Mutations in a minibinder designed against arabinose-5-phosphate isomerase

The starting design was a helical minibinder of 66 residues, modelled with its first two helices lying against arabinose-5-phosphate isomerase from Alphaproteobacteria. All structures and binding effects were computed, not measured.

Target sequence: MLIQKFLPTARRHLQSIDVSAALLQAARRLGEGCDMLLVCDAAGRLAGVLTKTDVVRQTGRCAGASCTAPIVQAMTRDVTIVTPDGWLQDVWDVMKTRGFKNIPVVDANRHPLGVLNARDVLQTLLQEVQEEENLLHDYVMNIGYR

Starting design: MENLSEEELDLMVKKTFKLYKSGKISDSQWDELIVVVLKLSNGEKLSKEEEKFLKKIIELVEKHLQ

The predicted pose of the binder on its target:
Amino acid sequence: MLIQKFLPTARRHLQSIDVSAALLQAARRLGEGCDMLLVCDAAGRLAGVLTKTDVVRQTGRCAGASCTAPIVQAMTRDVTIVTPDGWLQDVWDVMKTRGFKNIPVVDANRHPLGVLNARDVLQTLLQEVQEEENLLHDYVMNIGYR
Amino acid sequence: MENLSEEELDLMVKKTFKLYKSGKISDSQWDELIVVVLKLSNGEKLSKEEEKFLKKIIELVEKHLQ
């Protein structure tokens, strides 16, 4: 399956935040159930990602209850991304090899299109395999019936 | 020891998915399995709780699909 066909599902996980926003604002969104925030620059291009782990790491460096660090200091810059012309099975292989639960999808201009979540990716691939097996079984049963 | 081959892990995941679709595995169990699968695939060590969880899933698969 091409990632392009998966984009409607990936779009449901798309949550972005401007690189100039406060770390506290990002922490609140992550606390409300967001797994990954896509940090975007003023042109809307992906500059990094922010997770609960990034926030916890940064607040440990701030040495206090009032952390004023900017998002750019807390975010992960070295981001593995994919594009819509890639294959969903290859994404799953990367998730397994790198231990990634979430991988951003971007267009040619690095604008975010969605987030590939490991649960959704795996379920879609397993459903596809099960559908192929069911079709083969129906074909074999029809032949054997005759 | 947690020395499942990639093939054994993939097969276990496929069997567990059938149980999940039939309602014998909860959403939270399925989510936890995905976490465990990613850790094993990446070579990360499982916690004691995660090892107990994986053992329970393997037993459920053997009970319901054997």

Below, residues numbered up to 66 belong to the binder, and higher numbers to the target. On the binder's first helix, V13 rested on L122, and F17 on Q123, L126 and Q127. On the second, W30 covered R119, L122, Q123 and L126 and hydrogen-bonded to Q123. Target R119 also met I34, formed salt bridges with D27 and D31, and hydrogen-bonded to Y20. Further along, L38 lay against W92, M95, K96 and K101, while K96 engaged D10, S41 and the backbone of N42. This design served as the initial baseline.

D10R+Y20T was predicted to bind far worse. D10 had paired with K96 and Y20 with R119, but the variant could not be placed reliably. Arginine near K96 may have turned attraction into repulsion, and threonine is much shorter than tyrosine, though the effects were not separated.

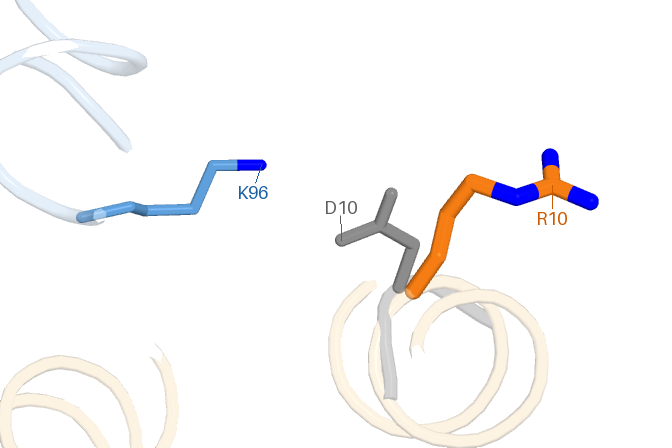
D10R near target K96, with the variant overlaid on the earlier pose (old side chain gray, new one orange, target residues blue). The close-ups each come from a single predicted structure, whose polar contacts are dashed; the description keeps to bonds found in a majority of the models.

With K21Q+I34Y+S41Q+N42S, the modelled interaction became much weaker. No dependable arrangement emerged. I34 had sat against R119 and S41 against K96, so larger residues at either position may have crowded the interface.

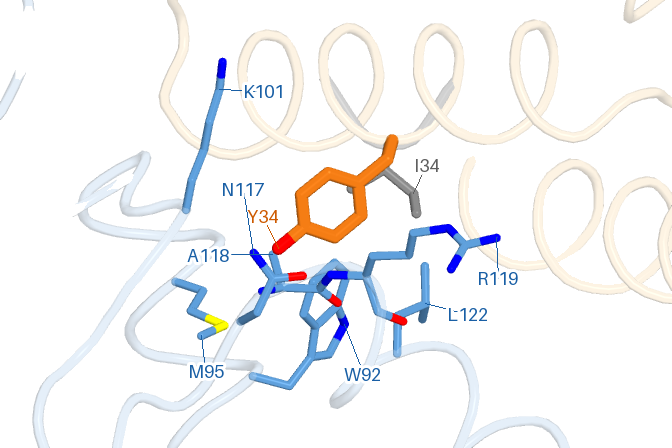
I34Y among target W92, M95, K101, A118, R119 and L122, with the variant overlaid on the earlier pose.

K21Q+K52R was expected to be a stronger binder and became the baseline. K21 had only grazed Q127 and Q130, whereas Q21 hydrogen-bonded to Q130, a natural pairing of two amides. F17 also gained contact with Q130. Position 52, on the third helix, made no lasting target contact with either residue, making K21Q the likelier contributor.

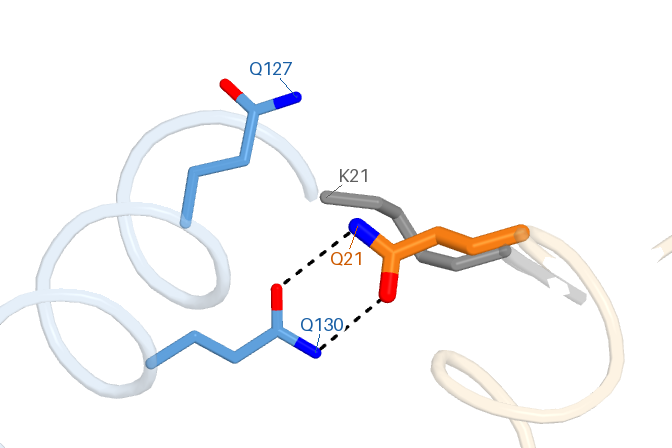
K21Q beside target Q127 and Q130.

E6Q+K14L+Y20Q+V37E was predicted to bind much worse than this new baseline. L14 settled against L126 and V129, E37 reached W92, and K18 paired with E133. However, Q6 lost the salt bridge that E6 had made with K96, and Q20 no longer held R119. The V13–L122, F17–Q130 and D27–R119 contacts also disappeared, suggesting that gains at the edges did not compensate for a loosened center.

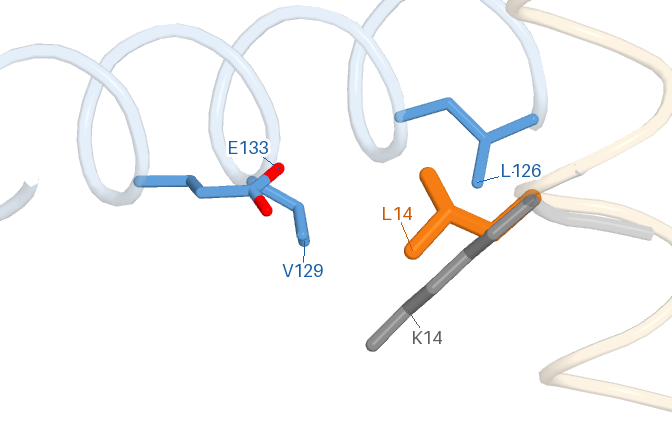
K14L with target L126, V129 and E133.

The modelled interaction weakened sharply with E6T+V13A+F17M+D31Q, and the binder's position became uncertain. The mutations removed the acids facing K96 from position 6 and R119 from position 31. They also shrank the side chain on L122 and replaced the ring over L126 with a flexible chain. Any of these could have contributed.

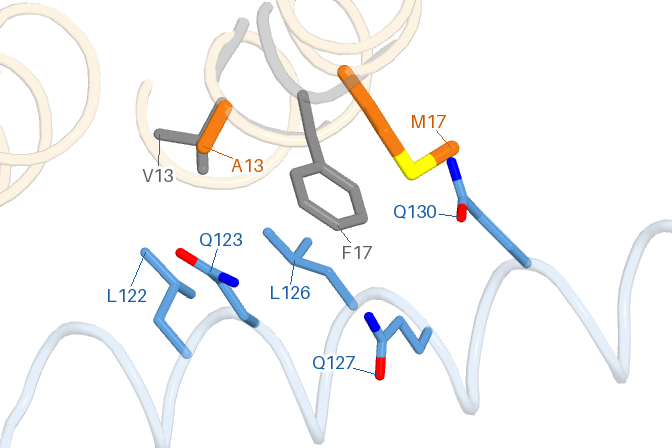
F17M and V13A near target L122, Q123, L126, Q127 and Q130, with the variant overlaid on the earlier pose.

V13A+Q21M was expected to be a far weaker binder. Alanine lost valine's contact with L122 and only brushed L126, while methionine gave up the hydrogen bond to Q130. The F17–Q130 contact and the N42–K96 backbone bond were lost too. New contacts (K18–E133, I34–A118 and V37–W92) apparently could not make up for these losses.

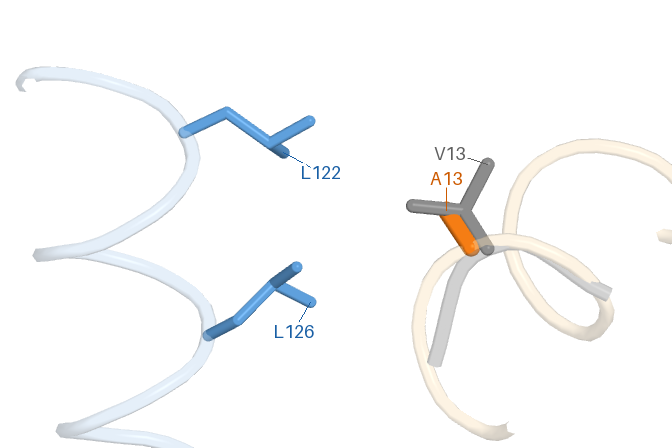
V13A with target L122 and L126.

For L38F+N42F, predicted binding was much worse, with no trustworthy placement. L38 had fitted among W92, M95, K96 and K101, and N42 had lain against the loop residue G99. This end of the site may lack room for one or both aromatic rings.

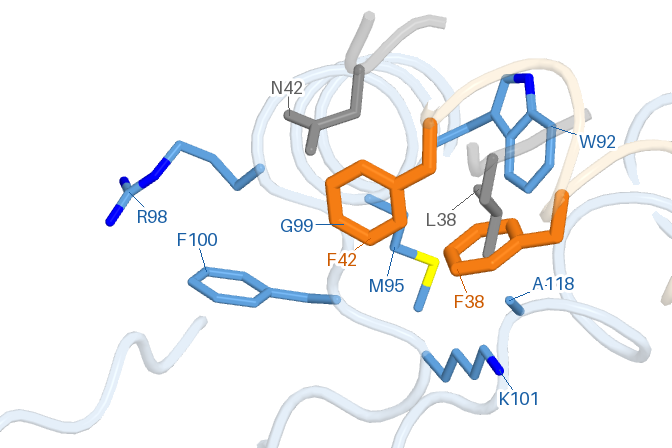
L38F and N42F near target W92, M95, R98, G99, F100 and K101.

Q21N+W30H+I34E+V35Q greatly weakened the modelled interaction. The variant had no well-defined binding position. Histidine offers less surface than W30 had spread over R119, L122, Q123 and L126, and glutamate put a charge where I34 had touched the nonpolar L122. Asparagine may also have been too short to reach Q130, while V35 had been only marginally involved.

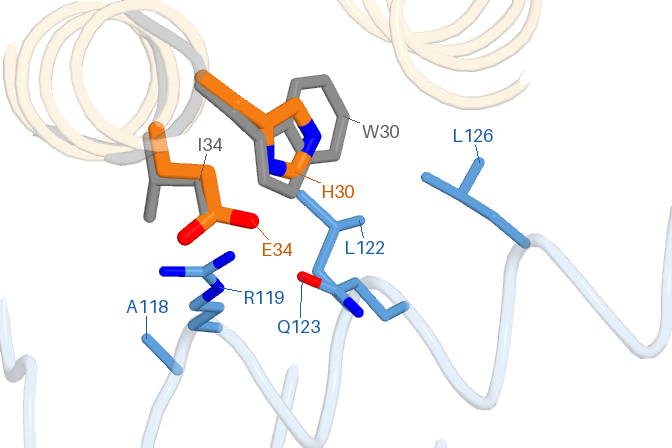
W30H and I34E by target A118, R119, L122, Q123 and L126, with the variant overlaid on the earlier pose.

F17L+D27T was predicted to bind far worse and could not be positioned with confidence. Leucine is hydrophobic but lacks the broad face with which F17 had spanned Q123, L126, Q127 and Q130. Threonine could not reproduce the D27–R119 salt bridge. Either loss might explain the result.

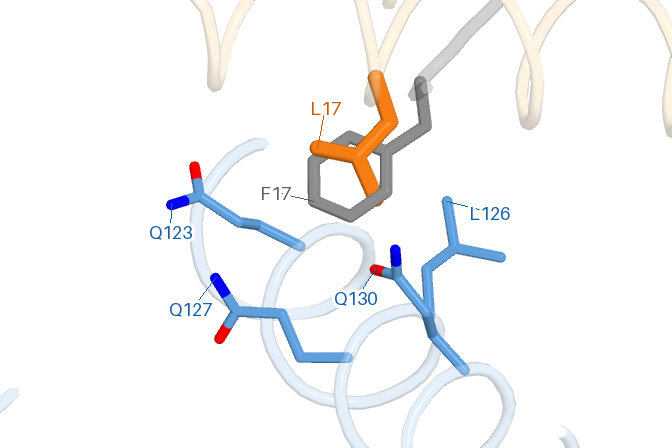
F17L with target Q123, L126, Q127 and Q130.

With E2V+N42S, the modelled interaction grew stronger, and both mutations were carried forward. S42 kept the backbone hydrogen bond to K96 but lost asparagine's contact with G99. Position 2, in a loop, stayed clear of the target. The contacts did not explain the gain. Since K21Q and N42S had now both appeared in improved designs, I34Y and S41Q were the likelier causes of the earlier decline.

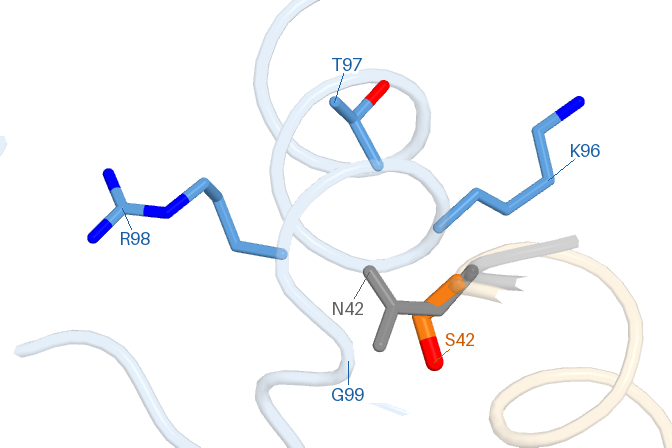
N42S beside target K96, T97, R98 and G99.

D31E+I34F was expected to be a much weaker binder, and no reliable complex was obtained. Both original residues had contacted R119. Glutamate kept the charge but lengthened the side chain, while phenylalanine added bulk. Together with the I34Y design, this suggested limited space at position 34, though neither mutation was tested alone.

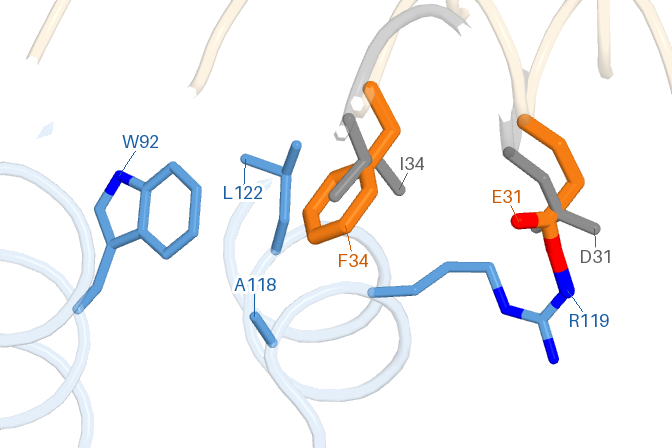
I34F and D31E near target W92, A118, R119 and L122.

E6Q+Y20F+K24I+E44Q was predicted to bind better and replaced the baseline. Q6 gave up the salt bridge to K96, and F20 lost the hydrogen bond to R119, retaining only light contact with R119 and Q123. In the binder's loops, I24 remained away from the target and Q44 just reached G99. K14 gained contact with L126, but the source of the improvement was unclear. Both lost bonds were evidently dispensable here, so the earlier Y20T and Y20Q designs may have suffered from losing the ring or from their other mutations.

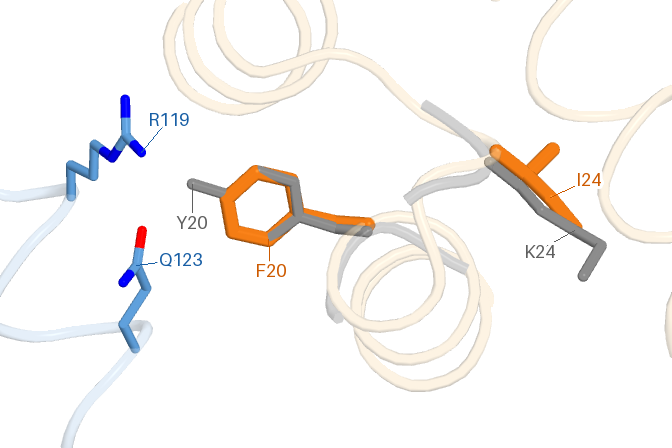
Y20F and K24I with target R119 and Q123.

Predicted binding was far worse for D27V+W30Y+D31A+I34K, which found no convincing placement. Both salt bridges to R119 were removed, and a lysine was introduced beside that arginine, probably creating repulsion. Tyrosine also offered a smaller ring than W30 had presented to L122 and L126.

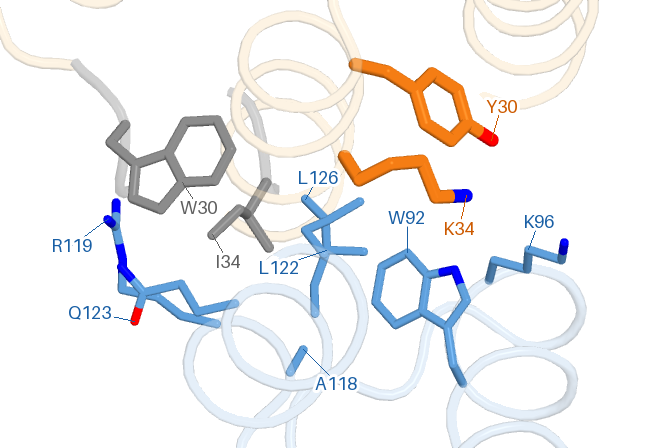
I34K and W30Y near target W92, A118, R119, L122, Q123 and L126.

D27R+D31I likewise made the modelled interaction much weaker and left the binding geometry unresolved. Only the two aspartates that had paired with R119 were changed. A positive and a nonpolar side chain presumably left that arginine without a suitable partner.

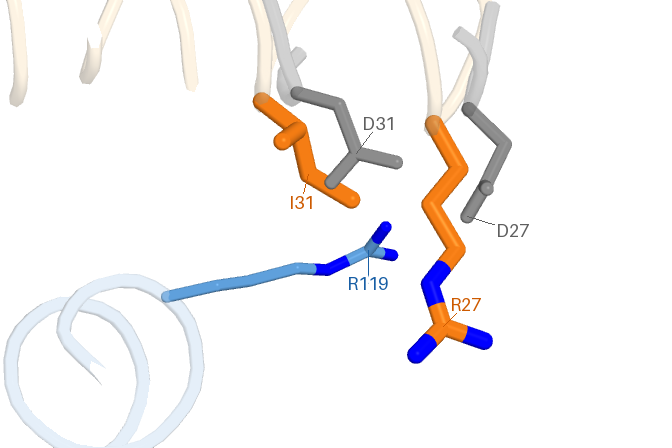
D31I and D27R around target R119, with the variant overlaid on the earlier pose.

K18I+D31S was predicted to bind about as well as the baseline, which was retained. Position 18 made only slight contact with Q130 before and after. S31 replaced the salt bridge to R119 with a hydrogen bond. With D27 still present, a small polar residue therefore seemed sufficient at position 31.

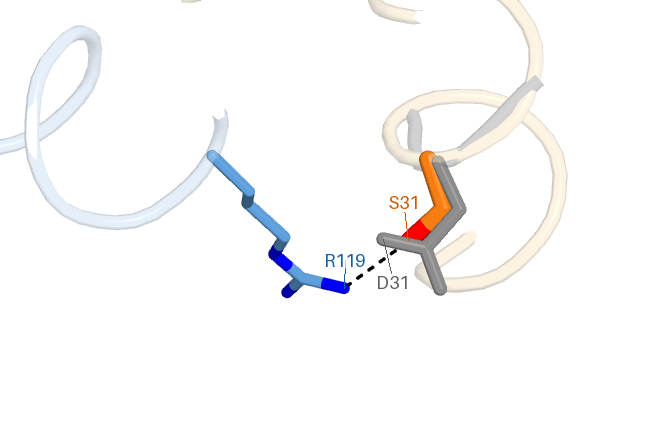
D31S with target R119.

V13N+F17T+D27Q+S41Y was expected to be a far weaker binder, and its placement was unreliable. Polar residues replaced the hydrophobic side chains on L122 and L126, a salt bridge to R119 was removed, and a large ring replaced the serine next to K96. Their individual costs could not be distinguished.

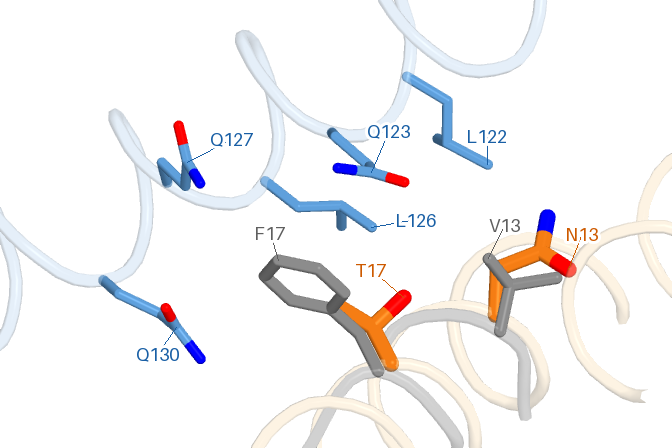
F17T and V13N near target L122, Q123, L126, Q127 and Q130, with the variant overlaid on the earlier pose.

The best design overall carried E2V+E6Q+Y20F+K21Q+K24I+N42S+E44Q+K52R. It was predicted to bind far better than the starting design, with a confidently modelled interface in which K14 also formed a salt bridge with E133.

Final design: MVNLSQEELDLMVKKTFKLFQSGIISDSQWDELIVVVLKLSSGQKLSKEEERFLKKIIELVEKHLQ

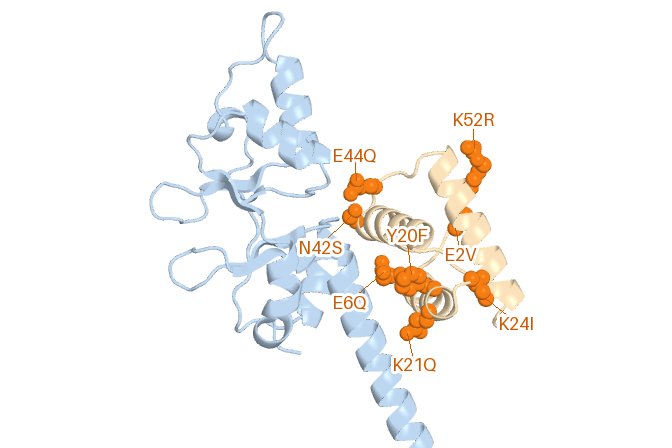
The final complex, with the target pale blue, the binder pale orange and side chains that differ from the start as orange spheres.

For this target, the predictions favored a hydrophobic center of V13, F17, W30 and I34 over the helix bearing L122 and L126, with broad rings at 17 and 30 and aliphatic side chains at 13 and 34. Target R119 was best served by an acid at 27 and a short acidic or hydrogen-bonding residue at 31. Around W92 and K96, they favored keeping L38, the acidic D10 and small residues at 41 and 42. At the other end, glutamine at 21 suited Q130, and K14 reached L126 and E133. The predictions argued against positive charge facing K96 or R119, smaller or polar replacements in the center, and aromatic bulk at 34, 38, 41 or 42. Because mutations were always combined, these preferences remain inferences about individual positions.